Researcher: The target is a type II toxin-antitoxin system RelE/ParE family toxin from Alphaproteobacteria.

Target sequence: MRRLVYLQAARRDLMGILDHIAREARDVEAGLRFTAILRQQCARLAALPGTLGTARPELRPDLRSFPCRGYVIFFRYRDNAVEVVNVLHGHRDVIGYFGQDPG

Starting minibinder: MTEIEEILERLERAAERAAREAAAEGKPKLEPDSPPGRRLKEKILEGMAELLKKGYTPQAVDDVVEYLLKRQFGPGAGELFSELMQ

Modeller: All structures and outcomes here are computed, so they are plausible predictions that no measurement has confirmed.

Researcher: The first round is Y67W, in the binder's third helix. What happens?

Modeller: Y67 lies against target M15, L18, D19, A22 and V28, and hydrogen-bonds to D19. Tryptophan is predicted to be very damaging, with no reliable binding pose. Its larger ring probably cannot reproduce tyrosine's fit.

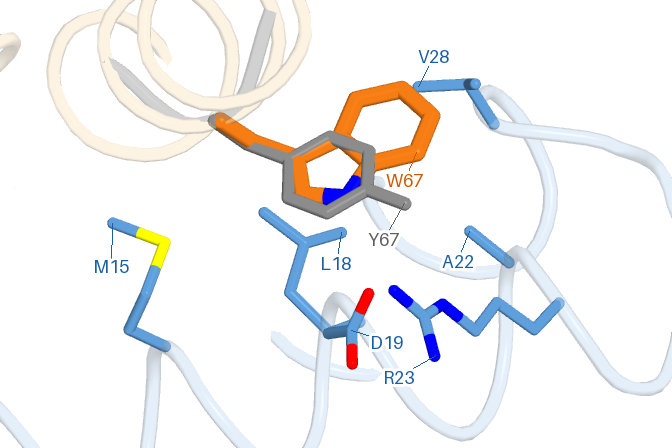
Y67W overlaid on the parent pose, with the old side chain gray, the new one orange and target residues, including M15, L18 and D19, blue. These views use one predicted model apiece and draw its polar contacts as dashes; the discussion ignores those that don't recur across predictions.

Researcher: What about Y67R, given the acidic target D19 nearby?

Modeller: Predicted affinity decreases sharply, and the binder's placement becomes uncertain. Arginine could pair with D19, but likely covers the surrounding nonpolar surface poorly.

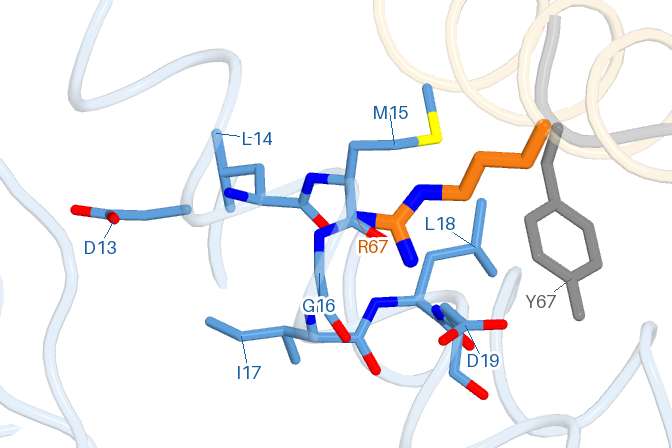
Y67R overlaid on the parent pose near target M15, L18 and D19.

Researcher: And D63W, one turn earlier in that helix?

Modeller: D63 forms a salt bridge with target R39. The variant is expected to be a far weaker binder and has no convincing pose, probably because tryptophan removes the charge pair while adding bulk.

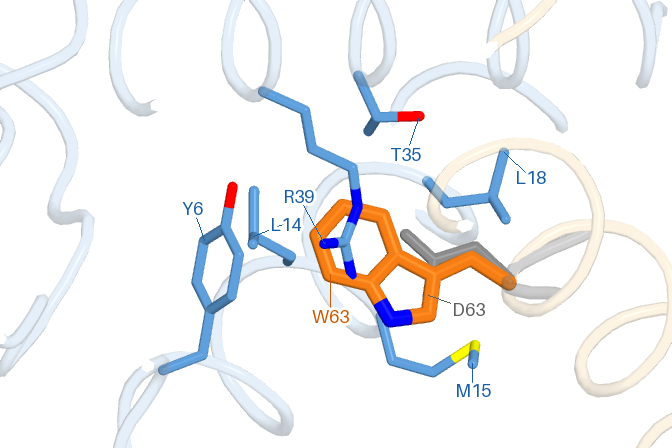
D63W overlaid on the parent pose near target M15, T35 and R39.

Researcher: How does Y67V fare, putting a small hydrophobic residue on tyrosine's patch?

Modeller: It is far inferior by the score, with no dependable complex. Valine presumably lacks the reach to span the patch, and its side chain cannot hydrogen-bond.

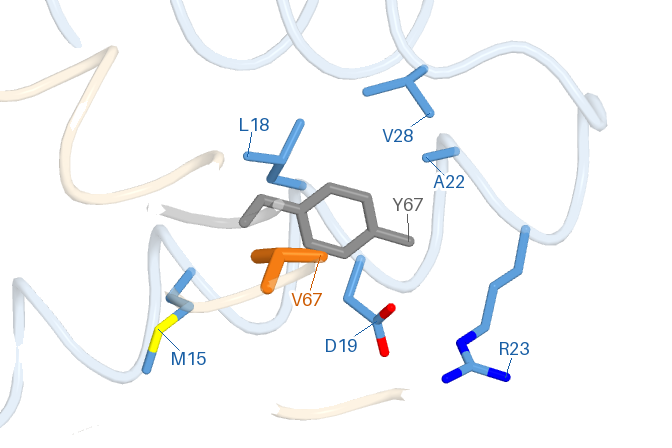
Y67V with target M15, L18, D19 and V28.

Researcher: What does A60D do, early in the third helix?

Modeller: A60 rests against target A36. The change is computed to be unfavorable, and the pose is uncertain. A charge may be costly in this close, nonpolar contact.

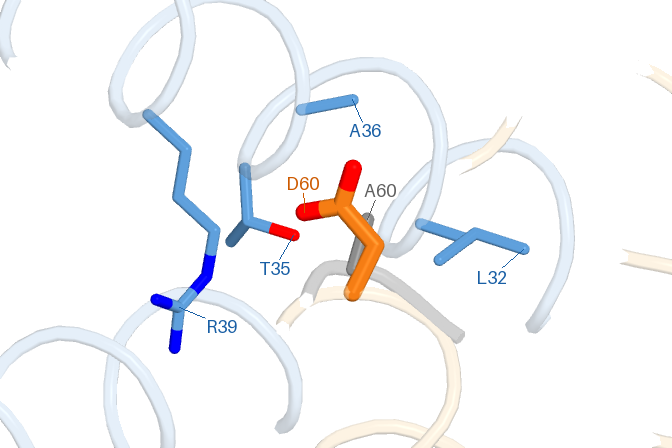
A60D with target L32, T35, A36 and R39.

Researcher: And L8T, in the binder's first helix?

Modeller: L8 touches target V28 and E29. Threonine is predicted to be tolerated, with no clear gain, so it is not kept. It makes no steady contact, and the binder shifts: target E29 trades a hydrogen bond with binder T2 for one with Y56, and parts from the similarly charged binder E5. These gains and losses may cancel.

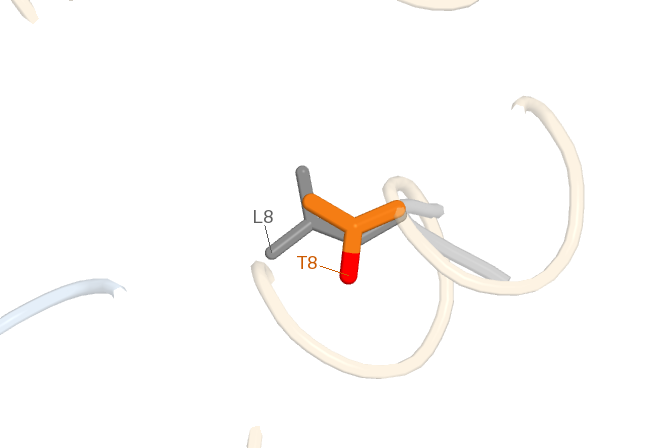
L8T, with the old binder overlaid on the new pose.

Researcher: What about T2H, in the loop at the binder's start?

Modeller: T2 hydrogen-bonds to target E29. With histidine, predicted affinity decreases and no clear pose emerges. The ring may be unable to mimic threonine's short hydroxyl contact.

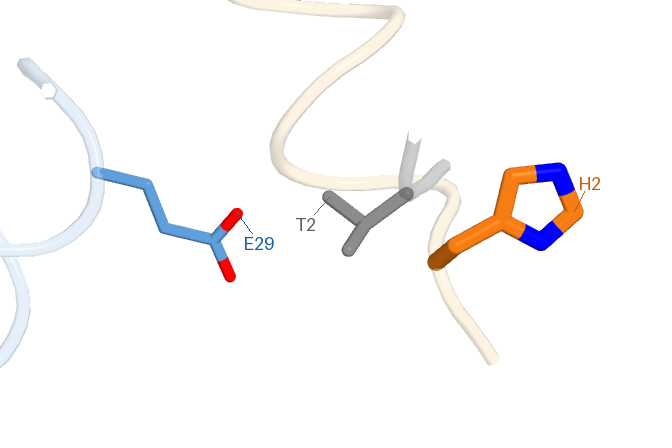
T2H with target E29.

Researcher: And M85I, in the binder's fourth helix?

Modeller: M85 has no consistent contact with the target. The variant is inferior by the score and cannot be placed reliably. The contacts do not explain this.

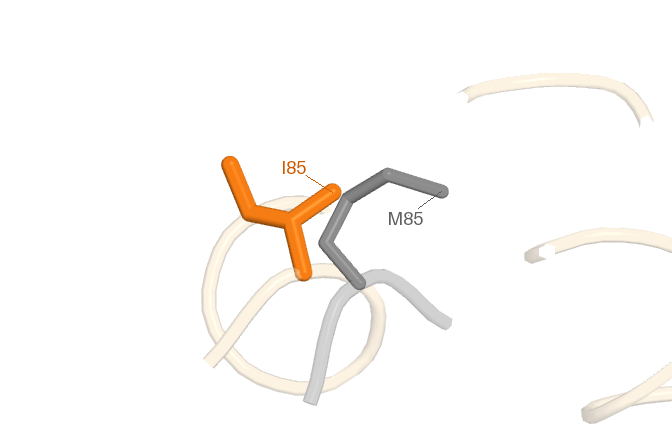
The binder's M85I change.

Researcher: Still on the starting sequence, what does I4F do?

Modeller: I4, in the first helix, touches only target E29. Phenylalanine is predicted to be highly advantageous, and this becomes the parent sequence. F4 reaches target V28, E29 and L32, and the pose shifts. Binder Y56 now leans on E29 and replaces T2 as its hydrogen-bond partner, binder A60 meets target L32, and binder E5 moves away from the acidic target D27 and E29. Broader nonpolar packing and less repulsion probably both help.

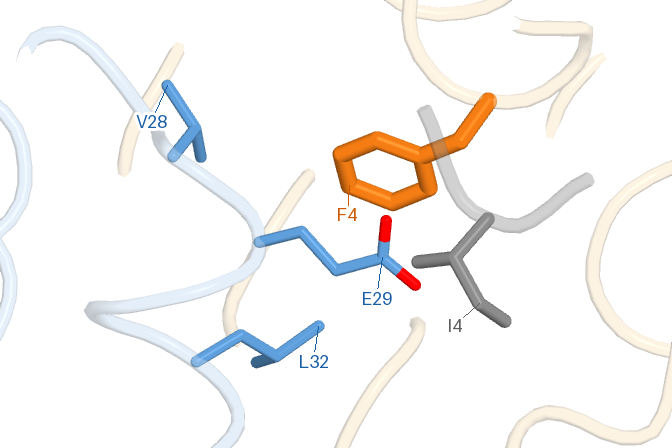
I4F with target V28, E29 and L32.

Researcher: With F4 in place, how does Y67E fare?

Modeller: Y67 now sits against target M15, L18, D19 and V28. Glutamate is computed to be strongly unfavorable, leaving no trustworthy pose. It likely loses the ring's packing and repels D19.

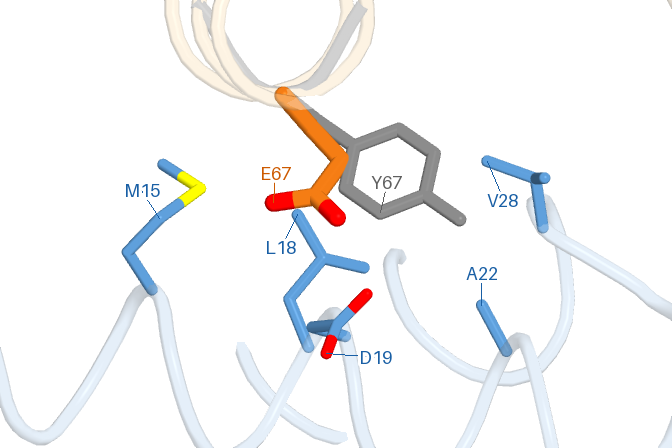
Y67E overlaid on the parent pose near target M15, L18, D19 and V28.

Researcher: And Y67V, replacing that same ring in this parent sequence?

Modeller: It is again expected to be a much weaker binder, with uncertain placement. F4 apparently cannot make up for the missing tyrosine.

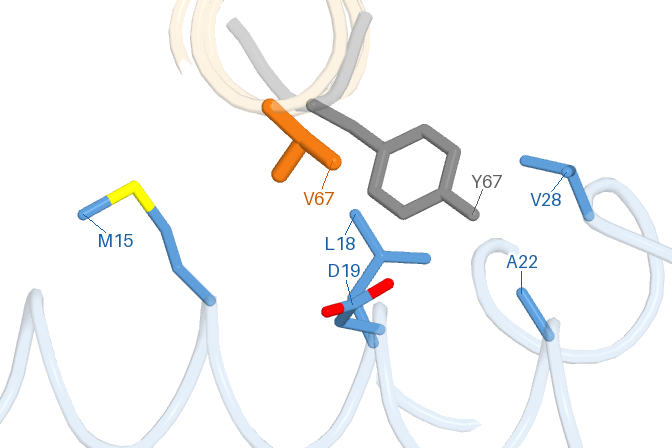
Y67V with target M15, L18, D19 and V28.

Researcher: What about D63P, at the salt bridge to target R39?

Modeller: Predicted affinity decreases steeply, and no reliable complex forms. Proline may distort the helix, but like tryptophan it also removes the acid, which suggests the charge pair matters.

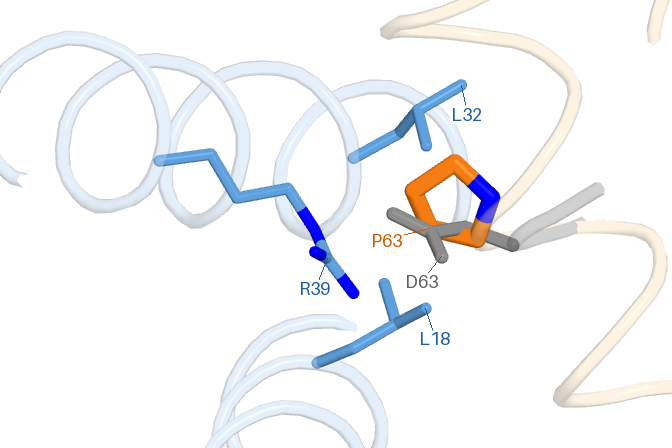
D63P overlaid on the parent pose near target L18, L32 and R39.

Researcher: And V64W, next door?

Modeller: V64 just grazes target L32. Tryptophan is predicted to be severely damaging, with the pose in doubt. Even a light contact may leave little spare room.

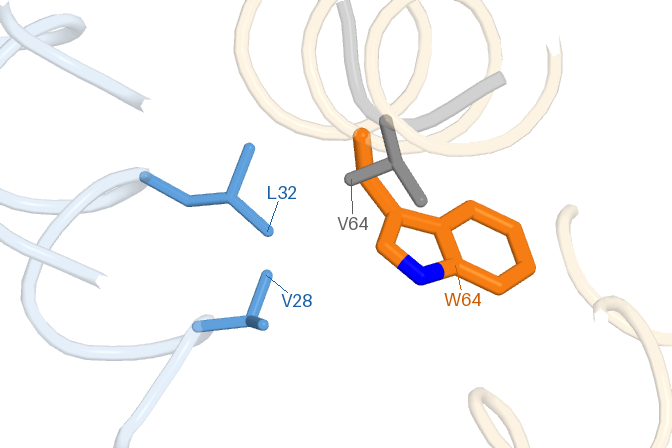
V64W with target V28 and L32.

Researcher: How about A60F, now that this alanine touches target L32?

Modeller: The variant is far inferior by the score and lacks a convincing pose. Since aspartate also fares poorly, the position probably needs a small side chain.

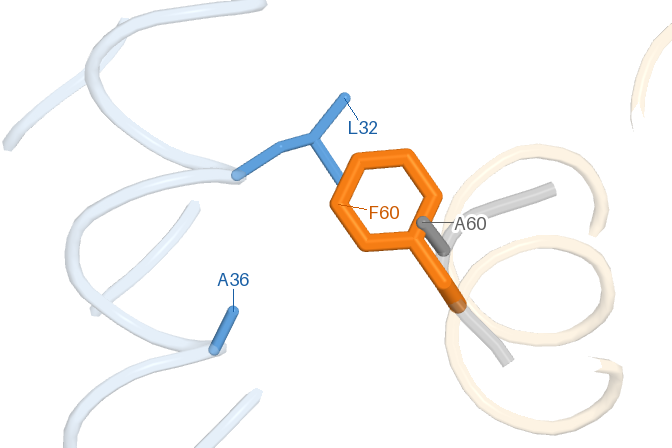
A60F with target L32 and A36.

Researcher: What happens with E66L, also in the third helix?

Modeller: E66 lies against target M15. The change is computed to be very unfavorable. Leucine still touches M15, so the contacts do not account for it, though losing an acid near the target's arginines might contribute.

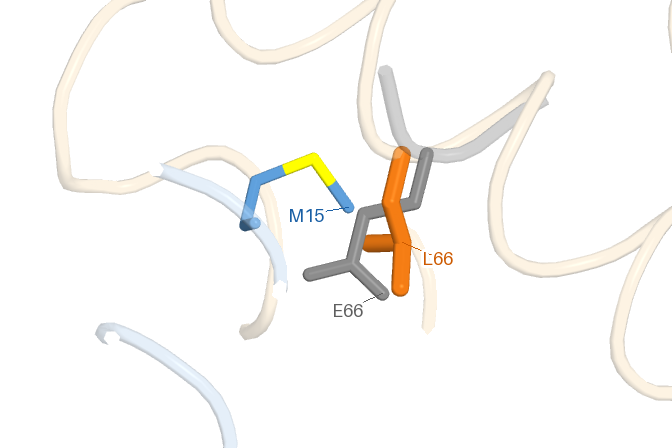
E66L with target M15.

Researcher: And F4V, where the ring covers target V28, E29 and L32?

Modeller: Predicted affinity decreases greatly. Valine touches only E29, as isoleucine does, and much of the starting arrangement returns. Binder T2 displaces Y56 at target E29, binder A60 leaves target L32, and binder E5 approaches target D27 again. The ring's reach seems to sustain the shifted pose.

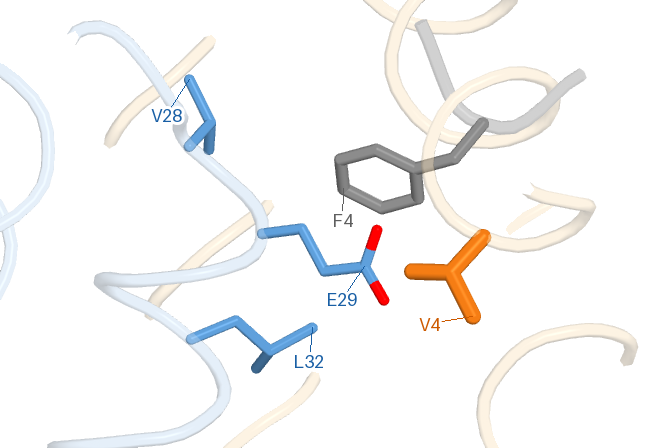
F4V with target V28, E29 and L32.

Researcher: What does K70F do, late in the third helix?

Modeller: K70 makes only glancing contact with target M15. The variant is superior by the score and becomes the parent sequence. F70 merely brushes target D19, so the contacts explain little. Removing a positive charge near an arginine-rich target helix may help.

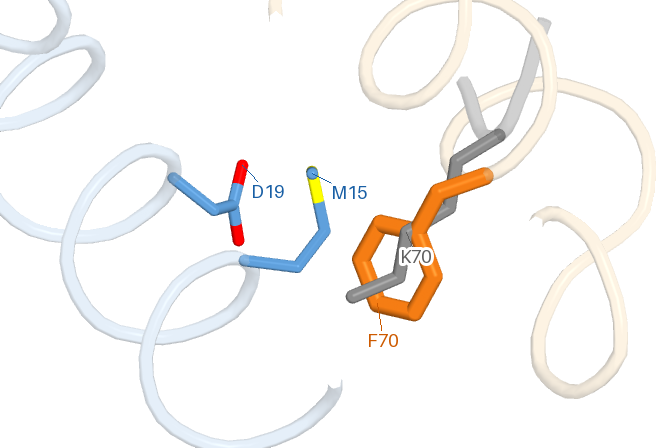
K70F with target M15 and D19.

Researcher: And S82D, in the fourth helix?

Modeller: S82 has no steady partner on the target. Predicted affinity increases greatly, and the change joins the parent sequence. D82 hydrogen-bonds to target Q8 and forms a salt bridge with target R11. Binder E66 also pairs with R11, while binder D63 and F70 gain contact with target M15 and G16, respectively. The new acid probably anchors this end of the interface.

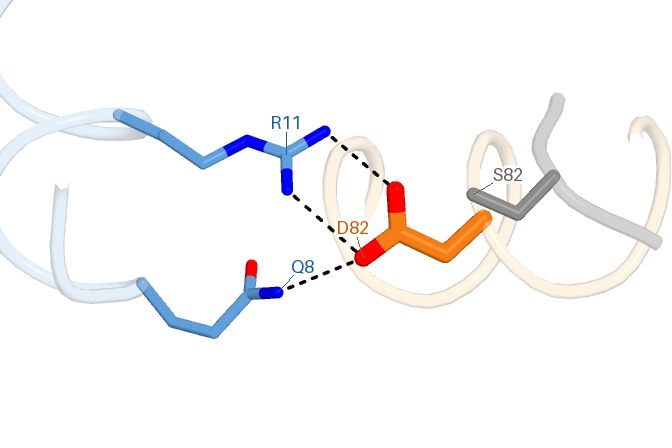
S82D with target Q8 and R11.

Researcher: What about E25A, in the binder's first helix?

Modeller: E25 makes no lasting target contact. Alanine is predicted to be neutral and is not kept. It makes none either, which likely explains the indifference.

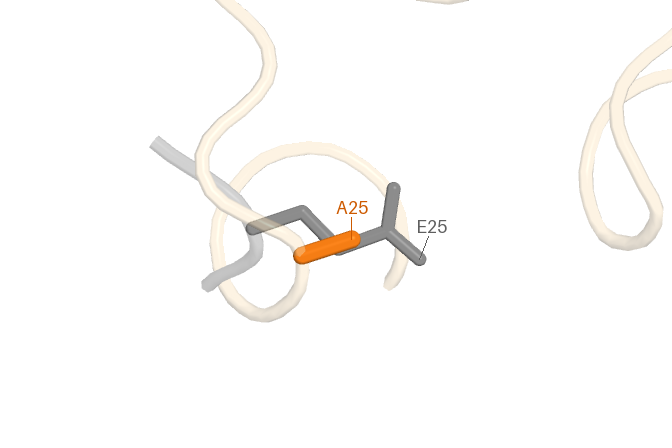
The binder's E25A change.

Researcher: Which design is best overall?

Modeller: The one carrying I4F, K70F and S82D. It has a confidently modelled interface and is expected to be a far stronger binder than the start.

Its sequence: MTEFEEILERLERAAERAAREAAAEGKPKLEPDSPPGRRLKEKILEGMAELLKKGYTPQAVDDVVEYLLFRQFGPGAGELFDELMQ

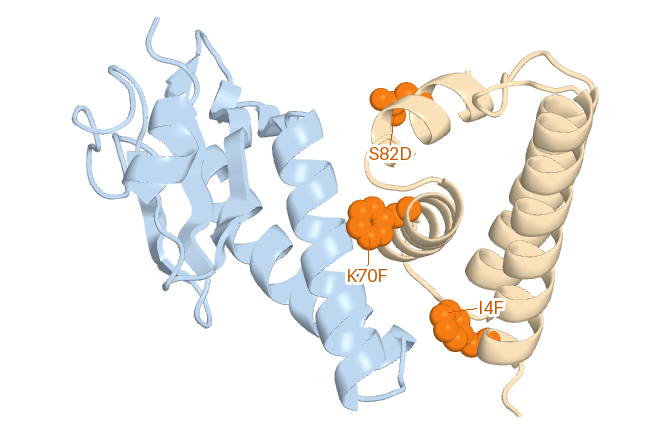
The final complex, with the target pale blue, the binder pale orange and side chains that differ from the start as orange spheres.

Researcher: So what does this target want from a binder?

Modeller: The predictions favor aromatic rings on the target's nonpolar patches and acids facing its arginines. The binder's rings are F4 against target V28, E29 and L32; Y67 against L18 and V28, with a hydrogen bond to D19; and F70, which in the final complex covers M15, G16 and D19. Its acids are D63, paired with target R39, and E66 and D82, both paired with target R11.

They also favor keeping binder positions 60 and 64 small and nonpolar. They argue against shrinking F4, removing the acid at 63 or 66, or exchanging Y67 for a larger, smaller or charged residue. Even the binder's ends call for care, since T2H and M85I are both computed to weaken the starting design.